# Designing a minibinder for a Klebsiella pneumoniae sigma 54-interacting transcriptional regulator

The target is a sigma 54-interacting transcriptional regulator from Klebsiella pneumoniae.

Target sequence: IIGQSPAILDVIKKAKLCAHHELPIHILGDTGTGKELFAQSIHHYSARGHSPFIAINCAAIPESILESELFGYADGAFTSARKGGKPGVFEMAMNGTVFIDEISEAPLSVQVKLLRVLQEKQFSRLGGDTLITVDFRLITASNKD

Starting binder sequence: QEPLRLEAELDKEGRVTIYERYLDDNGIIYDVRNEPTAEPYKEIIYYYDKDGNLLEKKVYEEHQ

Every structure and every effect on binding described here is a computed estimate, not a measurement.

## L6W + D11L

Problem: The starting binder serves as the template, the best design so far. Classify its L6W + D11L variant as predicted to be affinity-enhancing, affinity-reducing or neutral.

Solution: Affinity-reducing, in the prediction. In the template, binder L6 on the first strand rests against target C18 and L23 and forms backbone hydrogen bonds with target P24 and H26, while binder D11 only grazes target T33. The variant cannot be placed reliably. Tryptophan may be too bulky here, but neither replacement is tested alone.

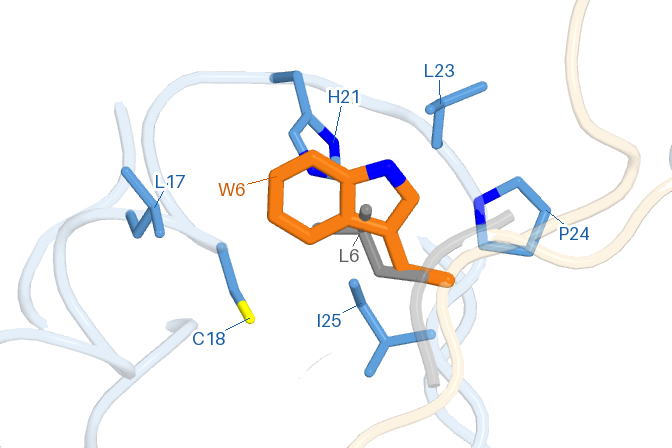
L6W beside target C18, H21, L23 and P24, with the old side chain gray, the new one orange and target residues blue. The close-ups each come from a single predicted structure, whose polar contacts are dashed; some don't hold up in repeat predictions, and the text doesn't count them.

## R5L + V16P + I28V

Problem: Is R5L + V16P + I28V predicted to make this a weaker binder?

Solution: No, a stronger one is predicted, and it becomes the template. Binder L5 keeps the arginine's contact with target P24 but not H26. On the second strand, binder P16 meets target V11, K14 and F38 just as valine does, and binder position 28 makes no lasting contact. Binder L10 gains a backbone hydrogen bond to target K144 while leaving G34 and F38. These shifts do not clearly explain the gain.

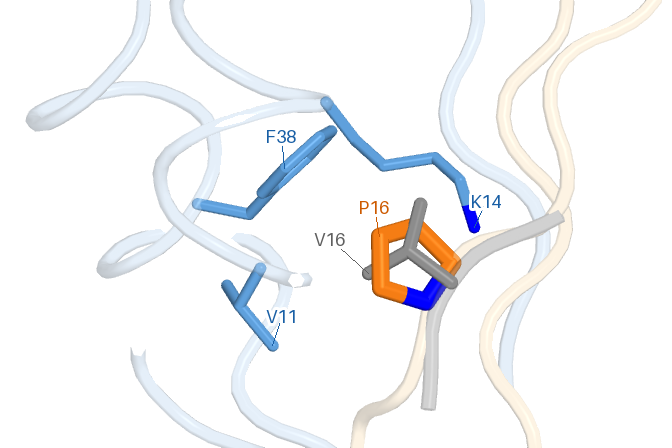
V16P with target V11, K14 and F38.

## A8V + L10F

Problem: Is A8V + L10F expected to increase affinity for the target?

Solution: No; a decrease is expected. Binder V8 keeps alanine's backbone pairing with target H26 and L28 and its contact with F38. Binder F10 reaches target F38 but gives up leucine's packing against K35 and backbone hydrogen bond to K144. The rigid ring may fit less well than leucine, although the valine could also contribute.

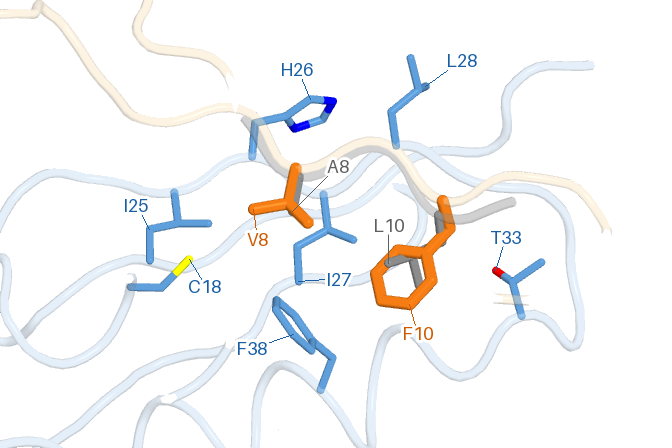
L10F and A8V among target H26, I27, L28, T33 and F38.

## E7Y + A8I + D11N

Problem: Is predicted binding worse or better with E7Y + A8I + D11N?

Solution: Neither; it is about unchanged, so the template stays. Binder Y7 lies against target H26 and L28, which glutamate only brushes. Binder I8 adds nonpolar contacts with target C18, I25 and I27, and binder N11 remains peripheral. A larger contact surface does not automatically make a better design.

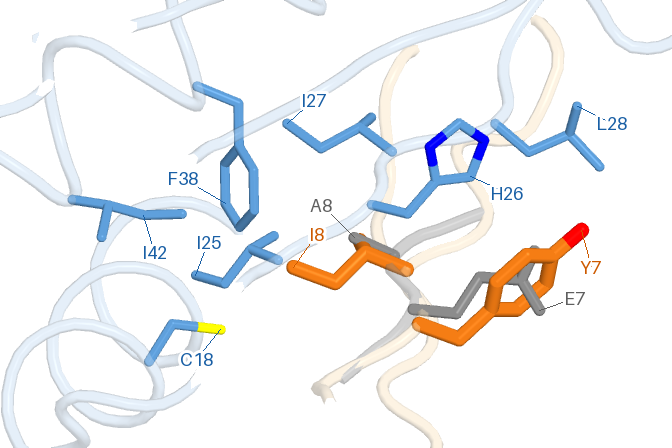
A8I and E7Y with target C18, I25, H26, I27 and L28.

## E2I + A8K + E9H

Problem: Classify the expected effect of E2I + A8K + E9H as affinity-enhancing, affinity-reducing or neutral.

Solution: Strongly affinity-reducing, by prediction, with no dependable bound arrangement. In the template, binder A8 faces target F38, binder E9 forms a salt bridge with target K144, and binder E2 has no stable partner. Putting a charge on a nonpolar patch while removing the salt bridge is a plausible cause.

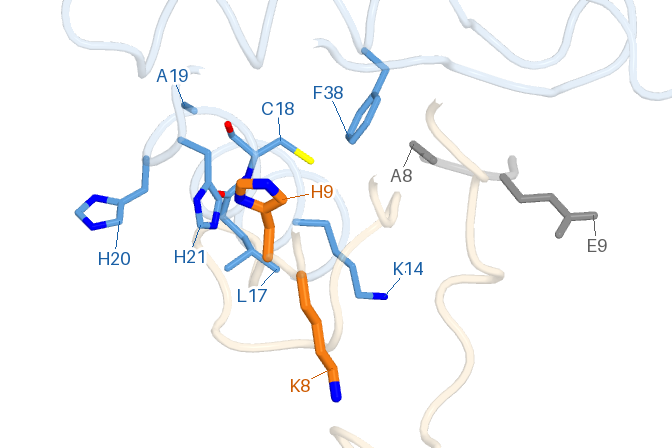
A8K and E9H, with the variant overlaid on the template's pose, near target K14, L17, C18 and F38.

## L6V + L10A

Problem: Does L6V + L10A weaken modelled binding?

Solution: Yes, it is modelled as far weaker, and the binder's placement becomes uncertain. Template L6 covers target C18, H21 and L23, and template L10 covers target I27, T33 and K35. Shortening both probably strips hydrophobic packing from both ends of the first strand, though their shares of the loss are unknown.

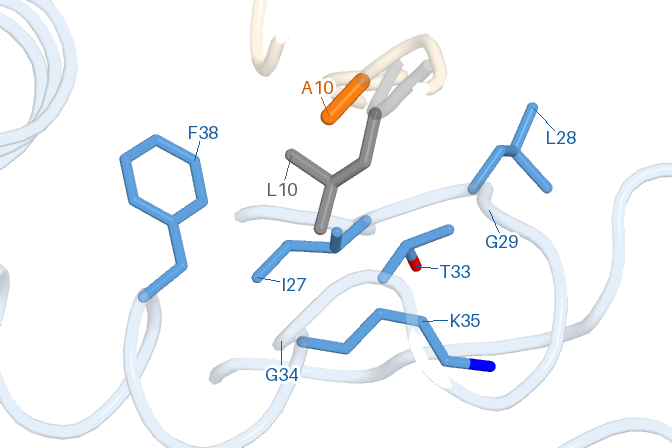
L10A with target I27, T33, K35 and F38.

## P3V + L5M

Problem: Should P3V + L5M be expected to raise affinity?

Solution: No; affinity is expected to fall. In the loop before the first strand, binder V3 touches target L23 as proline does. Binder M5 keeps target P24 and adds H26. The contacts do not account for the decline; losing proline's stiffness is one possibility.

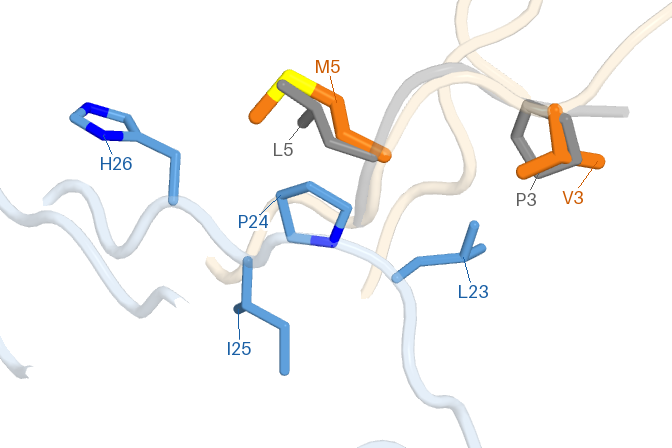
L5M and P3V beside target L23, P24 and H26.

## E7D + P16F + I18S

Problem: Is computed binding worse or better with E7D + P16F + I18S?

Solution: Far worse, and no trustworthy complex emerges. Template E7 hardly meets the target, but on the second strand binder P16 sits against target V11, K14 and F38, and binder I18 against target K14 and C18. A large ring at one position and a small polar group at the other may spoil the fit against this helical surface.

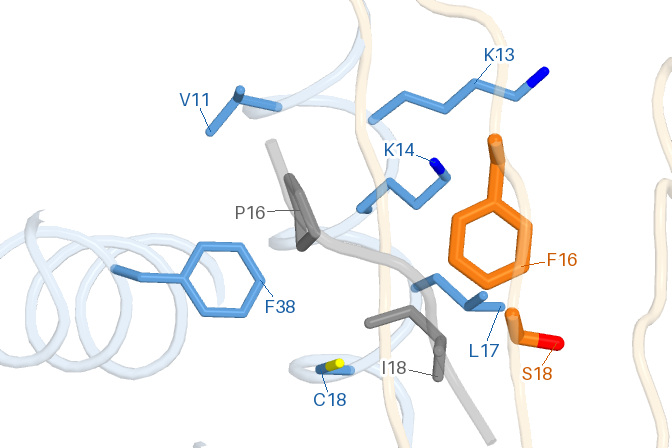
P16F and I18S, superimposed on the template's pose, with target V11, K14, C18 and F38.

## E7P + L10Y + E13K

Problem: Is E7P + L10Y + E13K predicted to be affinity-enhancing, affinity-reducing or neutral?

Solution: Sharply affinity-reducing, as modelled, with no reliable placement. Proline at binder position 7 could distort the strand that pairs with target H26 and L28. Tyrosine brings a bulky ring and a hydroxyl where binder L10 meets target I27. Binder E13, in a loop, has no regular contact to lose.

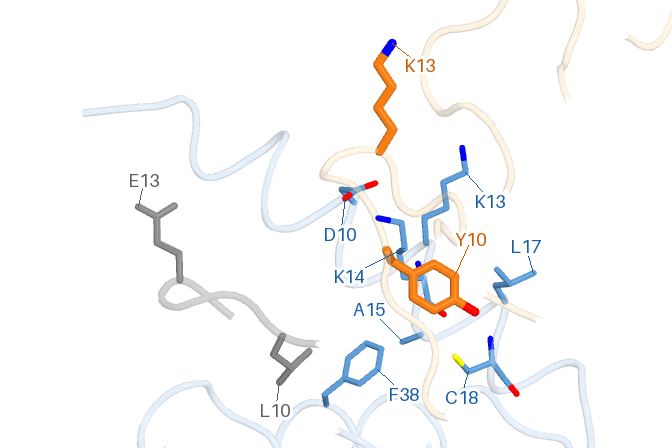
L10Y and E13K, with the variant set onto the template's pose, near target D10, K13, K14 and F38.

## L5V + D11Y

Problem: Is L5V + D11Y expected to give a weaker binder?

Solution: Yes, a much weaker one is expected, and its position on the target is unresolved. Template L5 touches only target P24, and template D11 skims target T33 and K144. Such light contacts do not explain so large a loss.

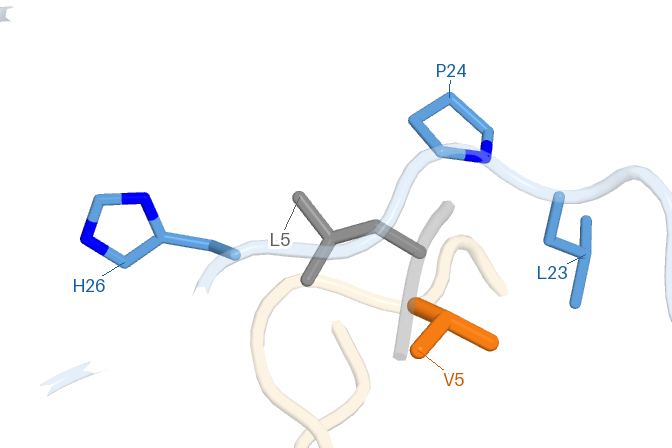
L5V, overlaid on the template's pose, beside target L23, P24 and H26.

## E7L + A8F + P16D

Problem: Is an increase in affinity expected from E7L + A8F + P16D?

Solution: No; a decrease is predicted. Binder L7 contacts target H26, and binder F8 reaches target C18 and I25, but binder L6 and I18 both lose that cysteine. Binder D16 forms a salt bridge with target K14, yet loses V11 and F38 and lies near the negatively charged target D10. Repulsion and lost packing may outweigh the new ion pair.

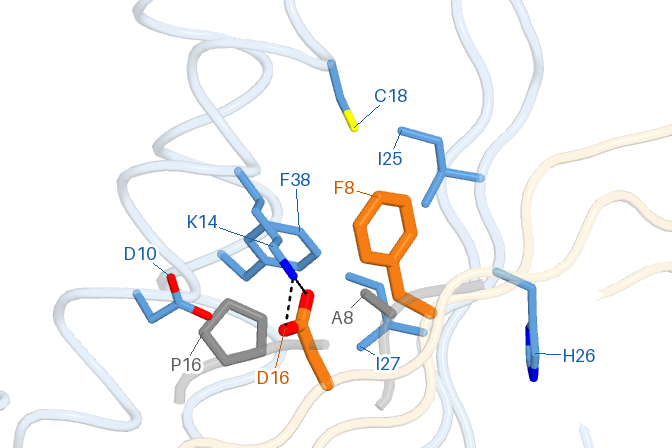
A8F and P16D with target D10, K14, C18, I25 and F38.

## L5Y + L10T

Problem: Is binding modelled as worse or better with L5Y + L10T?

Solution: Worse, in the model. Binder Y5 adds contact with target H26. Binder T10 keeps its backbone bonds and forms a hydrogen bond with target T33, but lacks leucine's packing against I27, T33 and K35. A polar bond seems a poor exchange for that coverage, though the tyrosine may share responsibility.

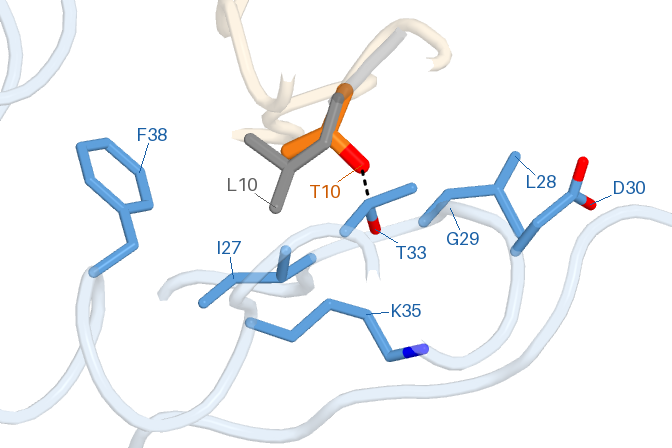
L10T among target I27, L28, T33 and K35.

## P16V + A38G

Problem: Classify P16V + A38G by its predicted effect: affinity-enhancing, affinity-reducing or neutral.

Solution: The predicted effect is affinity-reducing. Binder V16 makes the same contacts as proline, and binder loop position 38 has no consistent partner before or after. Elsewhere, binder L10 trades its bond to target K144 for contact with F38, and binder I18 loses target C18. Glycine may loosen the loop, so the loss cannot be pinned on valine.

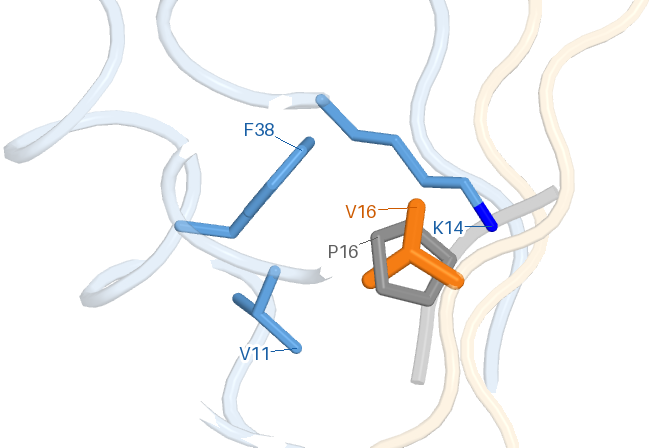
P16V against target V11, K14 and F38.

## E9V + D11S

Problem: Does E9V + D11S make predicted binding weaker?

Solution: Yes, far weaker. Binder V9 touches target L28 but cannot replace glutamate's salt bridge with K144. Binder S11 no longer brushes that lysine, and binder L10 loses its backbone bond to it. Both replacements remove a negative charge near target K144, which suggests that charge pairing matters here.

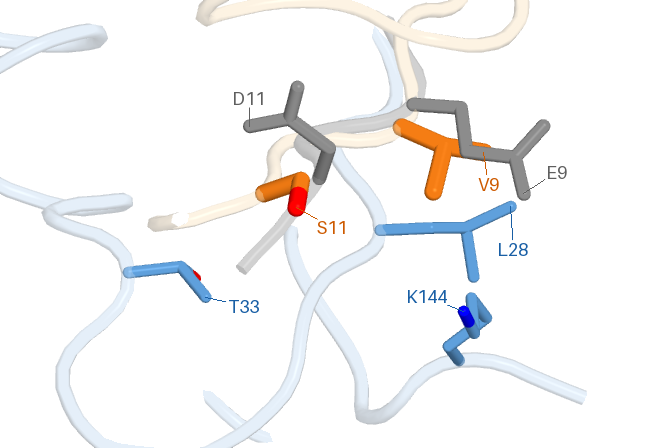
E9V and D11S with target L28, T33 and K144.

## E2L + L10R

Problem: Is E2L + L10R expected to improve affinity?

Solution: No; a large decrease is expected, and no bound position can be assigned with confidence. Binder E2 has no persistent contact in this template, making arginine the likelier cause. It puts a long, positive side chain where binder L10 fits against target I27 and the likewise positive K35.

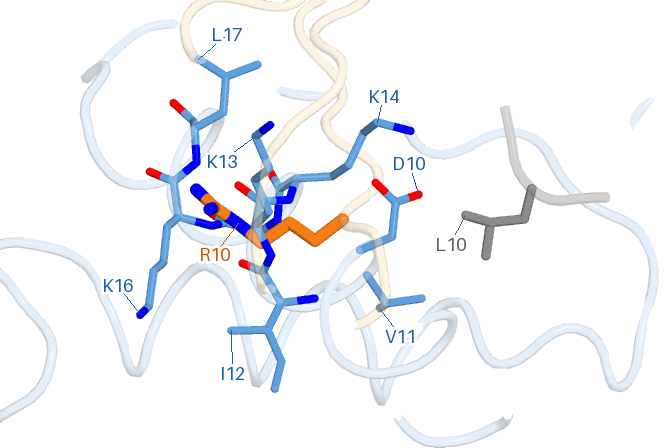
L10R, superimposed on the template's pose, near target D10, V11, K13 and K14.

## L6S + N34I

Problem: Is predicted binding worse or better with L6S + N34I?

Solution: Better, and this design becomes the template. Binder S6 keeps its backbone pairing with target H26 but loses the bond to P24 and leucine's packing against C18, H21 and L23. On the third strand, binder I34 now lies against target K14, where asparagine makes no lasting contact. Isoleucine suits the hydrocarbon stem of a lysine and may more than offset the losses at position 6, although the two effects are not separated.

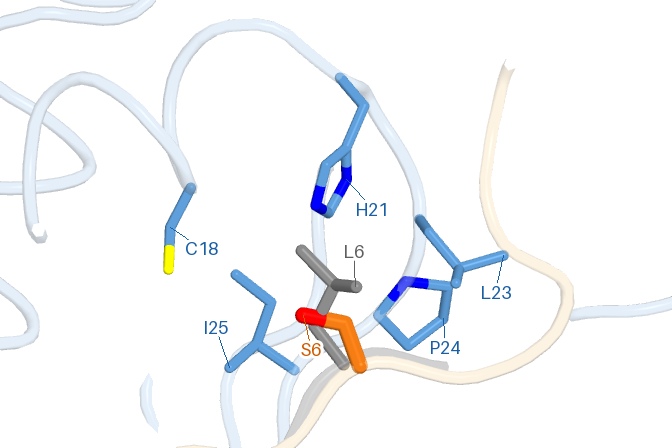
L6S beside target C18, H21, L23 and P24.

## E7Q + E9D + P16A

Problem: Classify the E7Q + E9D + P16A variant's computed effect as affinity-enhancing, affinity-reducing or neutral.

Solution: Affinity-reducing, as computed. Binder Q7 adds contact with target H26. Binder D9 retains the salt bridge with target K144 but loses glutamate's packing against it and L28, while binder A16 gains a backbone bond to target D10 and loses V11. The shorter side chains may simply cover too little surface.

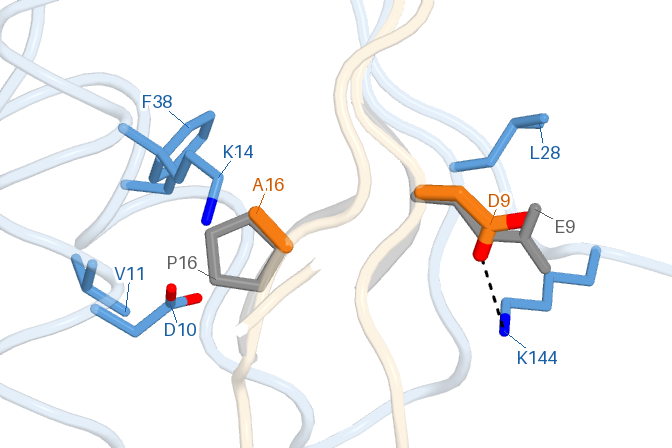
P16A and E9D with target D10, V11, K14, L28 and K144.

## I34Q + P40L

Problem: Is the binder predicted to be weaker with I34Q + P40L?

Solution: Yes, it is predicted to be much weaker. Binder Q34 only skims target K14 and L17, whereas isoleucine rests on K14. In the template, binder loop residue P40 nestles against target P6 and L9 and makes a backbone hydrogen bond to K13; leucine keeps none of this. Either loss could loosen the hold on the target helix.

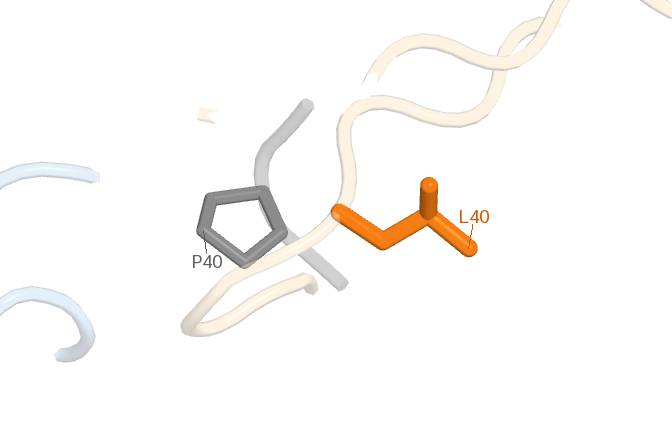
P40L, with the old binder overlaid on the new pose and no target residue near enough to draw.

## S6L + P16V

Problem: Is S6L + P16V expected to increase the binder's affinity?

Solution: Yes, an increase is expected, and both replacements are kept. Binder L6 regains target C18, H21 and L23 and also meets I25, while binder V16 preserves proline's contacts with target V11, K14 and F38. Binder E2 now forms hydrogen bonds with target H21 and the backbone of E22 and L23. Restored leucine packing is a plausible explanation, though it is not tested alone.

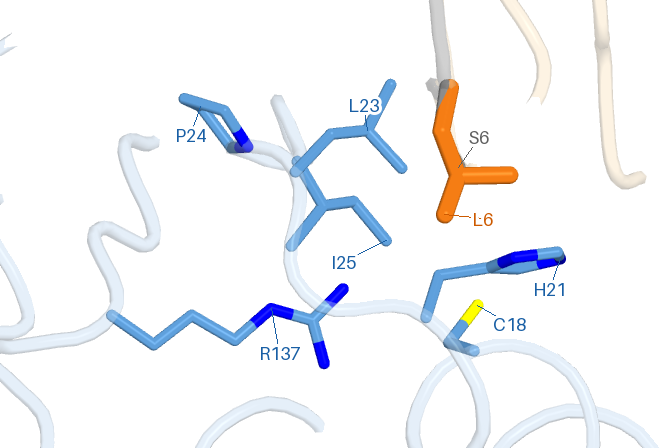
S6L among target C18, H21, L23 and I25.

## What this target wants from a binder

The S6L + P16V design is the best overall: QEPLLLEAELDKEGRVTIYERYLDDNGVIYDVRIEPTAEPYKEIIYYYDKDGNLLEKKVYEEHQ

It is predicted to bind far better than the starting binder, with a confidently modelled interface. Positions 6 and 16 are back to their original residues, so the net change is R5L + I28V + N34I.

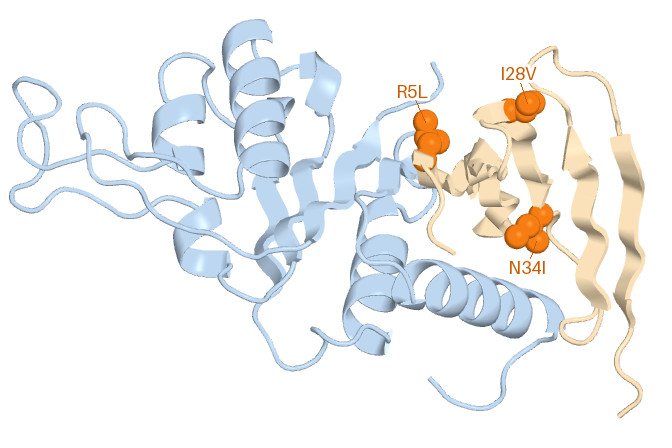
The whole final complex, with the target pale blue, the binder pale orange and side chains that differ from the start shown as orange spheres.

The predictions favor a first strand that pairs its backbone with target H26 and L28 through binder positions 6, 8 and 10. Leucine suits position 6, against target C18, H21 and L23, although serine is tolerated alongside N34I. Alanine suffices at binder position 8. Glutamate at 9 supplies both charge and reach toward target K144, and leucine at 10 fills the site around target I27, T33, K35 and F38. Every design that replaces either of these two fares worse, always with other replacements present.

Along the target helix, the predictions favor compact nonpolar side chains on the binder: valine or proline at 16, isoleucine at 18 and 34 around target K14, and proline at 40 against target P6 and L9. Binder E43 adds a salt bridge with target K13.

They argue against aromatic, small or charged residues at binder position 10, lysine at 8, proline within the first strand, a negative charge beside target D10, and the removal of negative charge near target K144. Extra bulk that merely adds contacts brings no predicted benefit in these designs.